# Designing a minibinder against a Sphingomonas outer membrane protein

The target is an outer membrane protein beta-barrel domain-containing protein from Sphingomonas.

Target sequence: MAPAAHAAQLGAELSAARFDDTWGAEAGVTYRVGLSRIYVAPTIGAFIYKGDNDRYYTQQLSNGTEVCRDSSNGQFAKKSRCNNVAAAPYARIEVGFTFPELFTIGGGARFTTKGQEVIPYGTIAIPIAPNVNLKANAGKDYYALGLTVGY

Starting binder sequence: SAEEIREHAEEAIELIRKFLPPELQKIAIEFVEEKEKAALEGDYLLQYVVAVKYGIKLLKKAPDSVPAKDEIIAGLSELLKILEERYRREKNN

Predicted structure:
Amino acid sequence: MAPAAHAAQLGAELSAARFDDTWGAEAGVTYRVGLSRIYVAPTIGAFIYKGDNDRYYTQQLSNGTEVCRDSSNGQFAKKSRCNNVAAAPYARIEVGFTFPELFTIGGGARFTTKGQEVIPYGTIAIPIAPNVNLKANAGKDYYALGLTVGY
Amino acid sequence: SAEEIREHAEEAIELIRKFLPPELQKIAIEFVEEKEKAALEGDYLLQYVVAVKYGIKLLKKAPDSVPAKDEIIAGLSELLKILEERYRREKNN
Repeated sequence: MAPAAHAAQLGAELSAARFDDTWGAEAGVTYRVGLSRIYVAPTIGAFIYKGDNDRYYTQQLSNGTEVCRDSSNGQFAKKSRCNNVAAAPYARIEVGFTFPELFTIGGGARFTTKGQEVIPYGTIAIPIAPNVNLKANAGKDYYALGLTVGY
Repeated sequence: SAEEIREHAEEAIELIRKFLPPELQKIAIEFVEEKEKAALEGDYLLQYVVAVKYGIKLLKKAPDSVPAKDEIIAGLSELLKILEERYRREKNN
């Protein structure tokens, strides 16, 4: 159970991300604890991406039907062989500083089991609606741009 | 309080001048000044209009390696239209 700190907030993030030369999405849950202008925000989530599939590809026919094809011979294949969505867990520990009414700047470390296991990163967030922020993260071979909700 | 808002804006501008590349400083300072003005007036809808407007301007300067840059700019542009229309309606009431 979170401490009874009046600034503790549970929130979520959804971002387009590029990590380890792979395009995907980050979806996660954040527990943000703030005191005055400083916050600490652990996040856990999943990096969702298209897994390696050099052999099968999806082709949309002129009638709108999708089929899966084997690139090695051109034959039709089971649709499940084209649906190779993969996920890798990530966690972030973030500390930042708030300019009230303006924006938030911070940094932290991203942890994962895919590719580079630990990446330090910087971040900026701008409130664009009540409890909604536009957020960008940047580190070595890690970039994310998306939304946070709930804080 | 108005004094705190002004202090935080001054702090932000000092950081921008010290650390941000010169080609981004003008846009970032304008953002802070417009947010400060909206905050001093207590106009939260205007604050969000300013945030989306300047978020778009800054993203247009971002490297093309930023994930989904063009798609996010497009979505923010549609959000800006909605916010500006709502702001005009509320200003007329």

All structures and effects described here are computed predictions rather than measurements, and real binding may differ.

## The target's charged residues and nearby strands

The binder's H8 hydrogen-bonds to target R37 and rests against P100, while its Q47 hydrogen-bonds to target E101. What happens with the mutations H8Y and Q47R?

Result: The pair is predicted to be beneficial, and this design becomes the reference, the best so far and the basis for further mutations. Y8 lies against target R37 and P100 without the hydrogen bond, and R47 forms a salt bridge with target E101. The charge pairing may explain the gain, though either mutation could contribute.

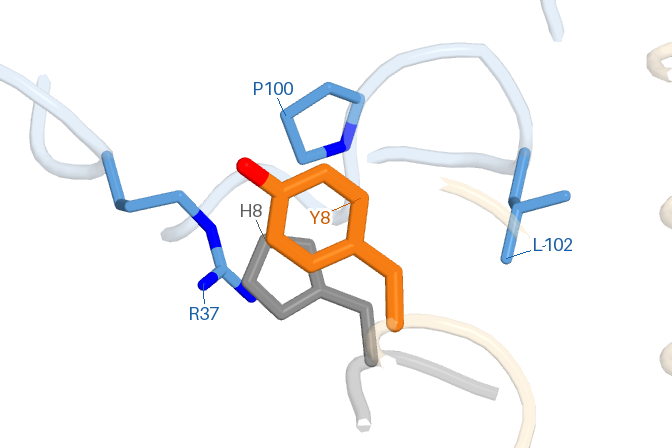
H8Y beside target R37, P100 and L102, with the old side chain gray, the new one orange and target residues blue. Here and below, any dashes link polar atoms that lie close in one sampled model; the text goes by what most predictions agree on, which may be fewer bonds.

Binder A2 has no stable contact with the target, whereas P67, in a binder loop, touches target R18, W23 and Y143. How do A2P and P67D fare?

Result: They are predicted to be deleterious, so the reference stands. D67 pairs with target R18 but also approaches the negative D21. Repulsion, lost aromatic contacts or the proline in helix 1 could each be responsible.

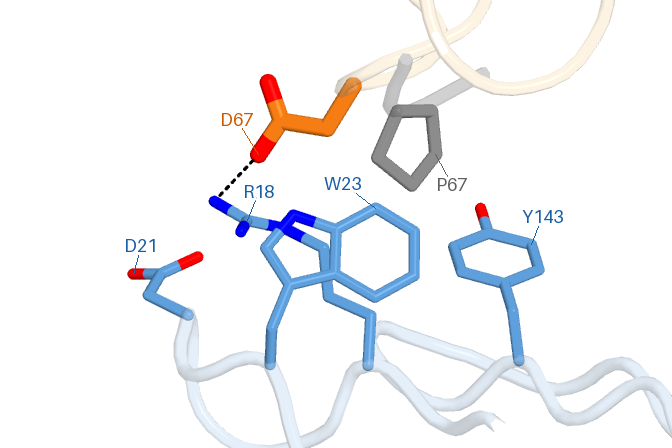
P67D with target R18, D21, W23 and Y143.

Binder E11 forms a salt bridge with target R37 and touches F99, and binder A51 sits against target I126. What follows from E11G with A51V?

Result: This design is predicted to be strongly deleterious and is dropped. The binder cannot be placed reliably on the target, so there are no new contacts to interpret. Glycine removes a charge and may loosen the helix, while valine may crowd the interface.

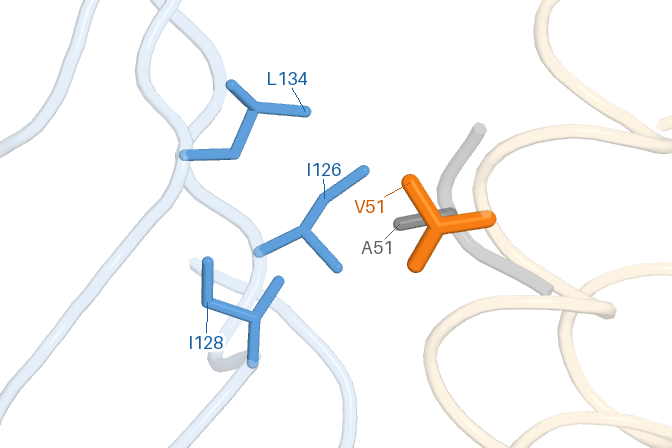
A51V near target I126, I128 and L134.

## The hydrophobic face and its rim

Binder K35 lies across target L102 and I126 and hydrogen-bonds to the P127 backbone, while binder Y48 contacts target I128. What do K35M and Y48A do?

Result: The combination is predicted to be beneficial and becomes the reference. M35 still meets target L102 and I126, and A48 only grazes I128. Binder V32 now reaches target F103, and binder Y44 and R47 reach target P127. Methionine plausibly suits this nonpolar patch better than lysine, and removing the tyrosine may let its neighbors settle closer.

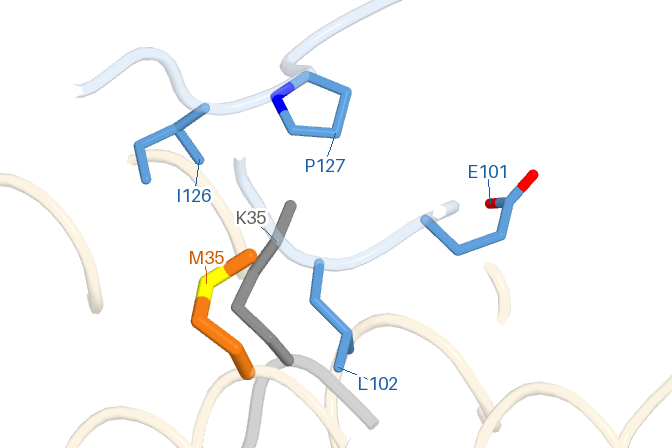
K35M among target E101, L102, I126 and P127.

In helix 1, binder I5 touches target E101, and binder A12 nestles against target F99 and F103. What about I5V with A12D?

Result: The effect is predicted to be strongly deleterious, and neither mutation is kept. No dependable bound arrangement emerges. A charged aspartate facing two phenylalanines is the likelier culprit, although it is not tested alone.

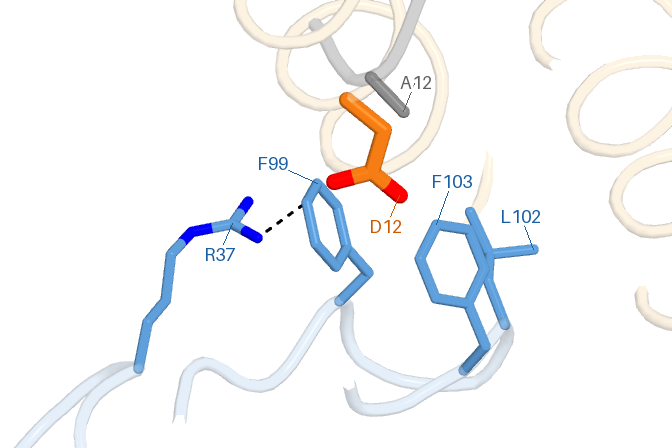
A12D with target R37, F99, L102 and F103.

Binder F31 covers target F103, I124 and I126, while binder E71 just brushes target W23. Where do F31H and E71Q lead?

Result: Together they are predicted to be strongly deleterious, leaving the reference unchanged. Q71 hydrogen-bonds to target R18 and W23, but H31 holds no lasting contact. Losing the phenylalanine's hydrophobic packing probably outweighs the new bonds.

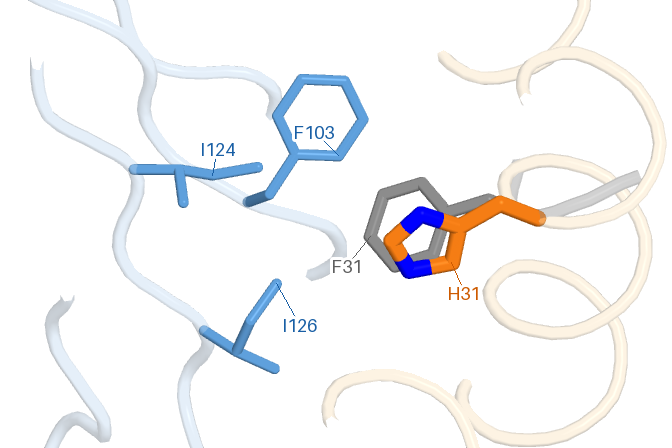
F31H beside target F103, I124 and I126.

Binder E36 hardly reaches target L102, and binder Y44 lies along target P127, I128, A129 and P130. How does the design respond to E36F and Y44W?

Result: The change is predicted to be neutral and is not carried forward. W44 covers the same stretch, and F36 remains marginal, suggesting that the extra bulk finds little more to grip.

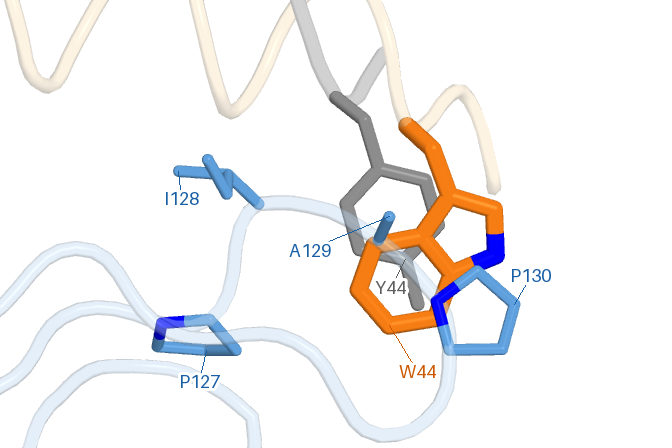
Y44W along target P127 to P130.

With binder Y8 against target R37 and P100, and binder Y44 along target P127 to P130, what comes of Y8G and Y44F?

Result: This pair is predicted to be deleterious and is set aside. F44 preserves the tyrosine's contacts, but G8 only skims target F99 and L102, and binder L15 loses F99. That points toward the glycine as the cause.

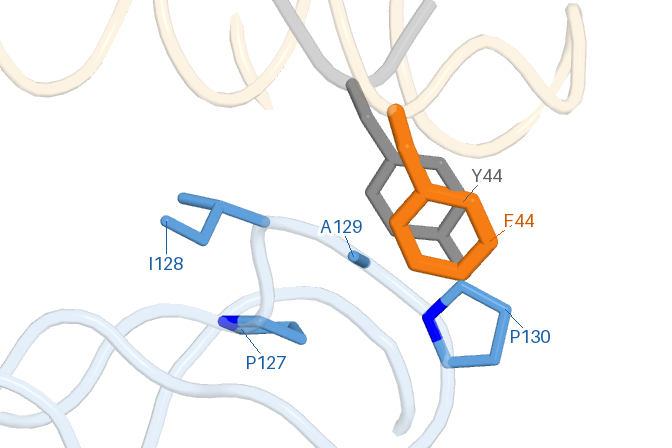
Y44F along target P127 to P130.

## The binder's loop and helices 2 and 3

In the reference, binder L59 makes no consistent contact, and binder P67 only grazes target Y143. What happens when L59M accompanies P67D?

Result: The design is predicted to be beneficial and becomes the reference. D67 again pairs with target R18 near D21, and M59 finds no stable partner. Binder E71 settles against target W23, and binder R47 hydrogen-bonds to the target's P127 backbone. The proline may have had less to lose than before, but the accompanying mutation also differs, so the reversal has no single clear cause.

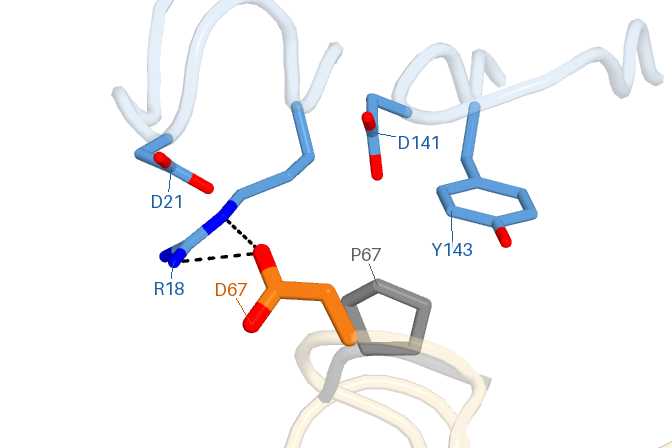
P67D with target R18, D21, D141 and Y143.

Binder M35 contacts target L102 and I126, and binder A51 also meets I126. What is the effect of M35L and A51V?

Result: It is predicted to be strongly deleterious, and the reference holds. L35 adds target F103 and V51 adds target L134, but binder F31 loses F103 and I126, and binder V32 loses F103. The branched side chains may displace these neighbors from the target.

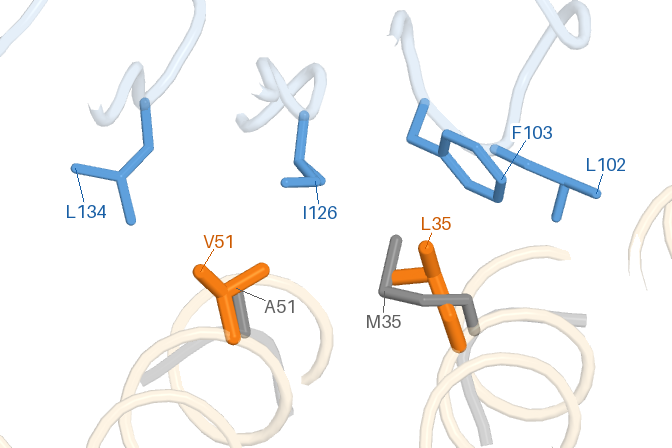
M35L and A51V with target L102, F103, I126 and L134.

## Helix 1 and the edges of the interface

Binder Y8 leans on target R37 and P100, while binder E36 skims target L102. How do Y8L and E36R compare?

Result: They are predicted to be deleterious and are discarded. L8 keeps target P100 but loses R37, and R36 stays peripheral. An aromatic ring probably suits the target's arginine better than leucine does.

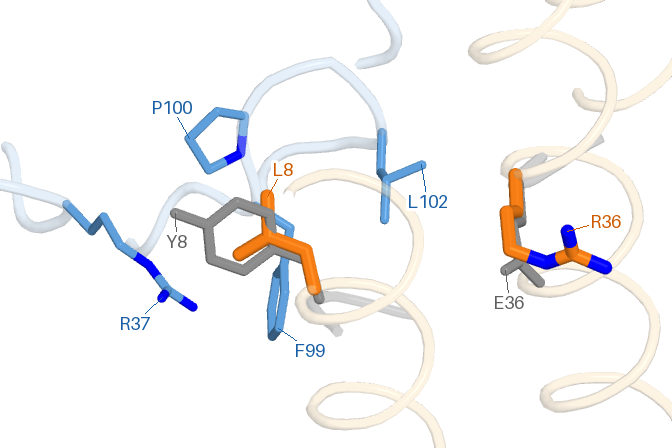
Y8L and E36R with target R37, F99, P100 and L102.

Binder I5 touches target E101, and binder E71 now forms a salt bridge with target R18 while resting on W23. What should we expect of I5M and E71L?

Result: The mutations are predicted to be deleterious, so neither stays. M5 adds target L102. L71 keeps target W23 but gives up the salt bridge, and binder V66 and I72 leave target Y143. The glutamate may help anchor this end of the binder.

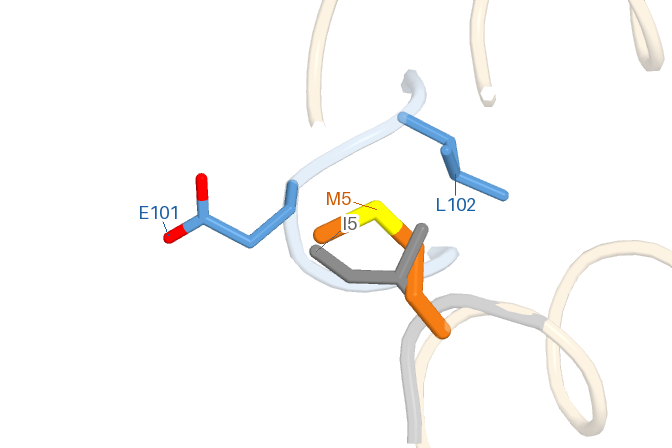
I5M beside target E101 and L102.

Binder E36 sits at the fringe of target L102, and binder Y44 spans target P127 to P130. What do E36D and Y44D bring?

Result: The outcome is predicted to be deleterious, and the reference remains. D44 reaches only target I128 and A129, while D36 stays marginal. Binder R47 loses its hydrogen bond to target P127, and binder E71 its salt bridge. Aspartate is probably too small and polar for this stretch.

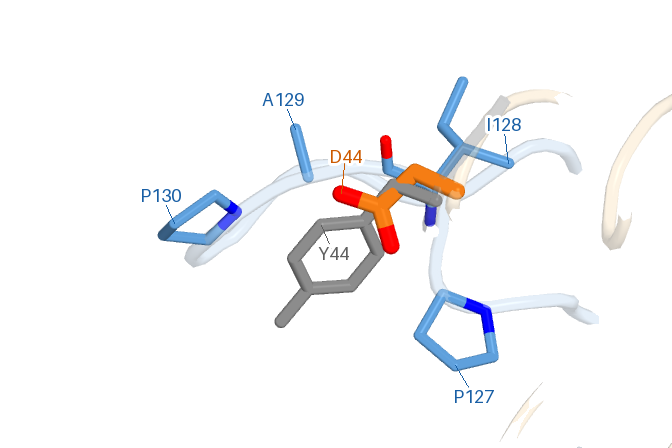
Y44D along target P127 to P130.

Binder E11 pairs with target R37, and both it and binder A12 touch target F99. What happens with E11F and A12I?

Result: This design is predicted to be strongly deleterious and is not kept. Both new residues contact target F99, and I12 adds F103, but the salt bridges from binder positions 11 and 71 disappear. Lost charge pairing, crowding at position 12, or both may be to blame.

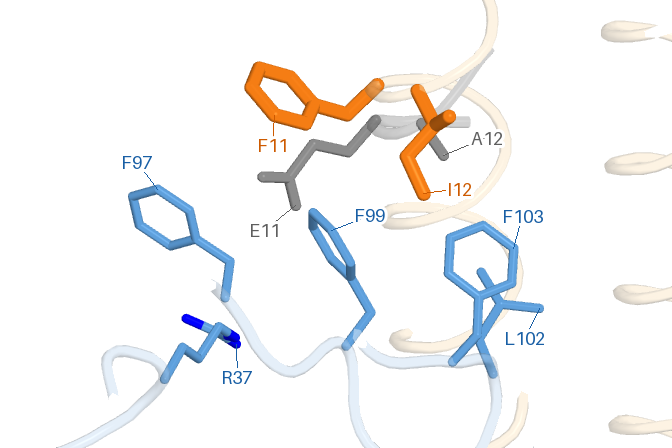
E11F and A12I with target R37, F97, F99, L102 and F103.

Binder Y8 contacts target R37 and P100, and binder A12 contacts target F99. What follows from Y8F and A12F?

Result: The pair is predicted to be strongly deleterious and is dropped. F8 adds target F99, and F12 adds target F103 and I105. However, binder E11 loses F99 and binder E71 loses its salt bridge, suggesting that bulk at position 12 shifts the binder.

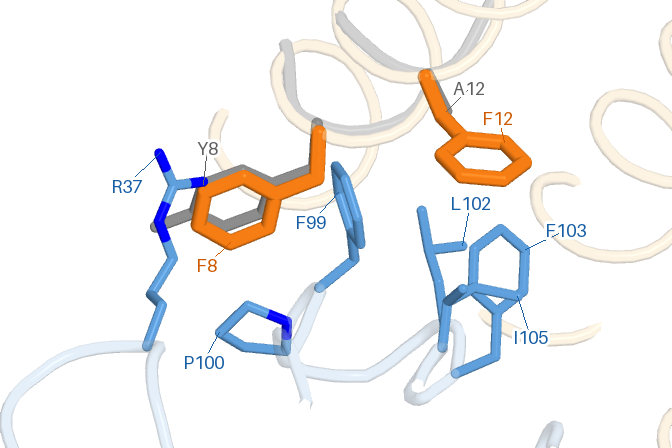
Y8F and A12F with target R37, F99, P100, F103 and I105.

## The whole interface

The best design carries H8Y, K35M, Q47R, Y48A, L59M and P67D. Together these are predicted to be strongly beneficial relative to the start, and the interface is modelled with confidence.

Final binder sequence: SAEEIREYAEEAIELIRKFLPPELQKIAIEFVEEMEKAALEGDYLLRAVVAVKYGIKLMKKAPDSVDAKDEIIAGLSELLKILEERYRREKNN

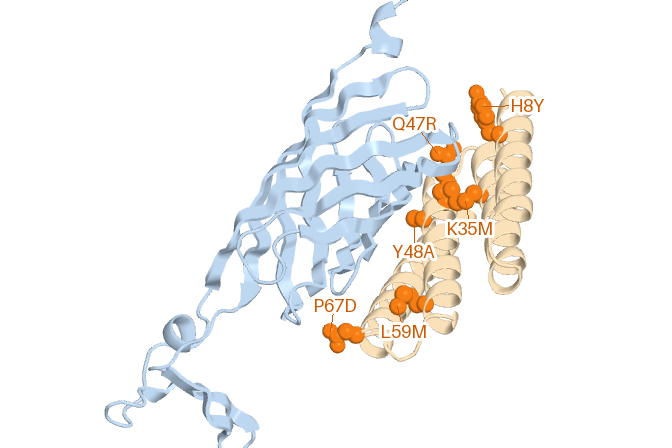
The final complex, with the target pale blue, the binder pale orange and mutated side chains as orange spheres.

Because the mutations come in pairs, individual preferences are inferences. The predictions favor a hydrophobic center, with binder F31 and M35 over the patch formed by target L102, F103, I124 and I126. Around it, they favor aromatic rings at binder position 8, against target R37 and P100, and at position 44, along target P127 to P130. They also favor complementary charges: binder E11 with target R37, binder R47 with target E101, and binder D67 and E71 with target R18.

Binder positions 12 and 51 appear best left as alanine, since every design enlarging either is predicted to be strongly deleterious. The predictions also argue against glycine at binder positions 8 and 11, histidine at 31, aspartate at 44, and trading a salt bridge for a hydrophobic side chain.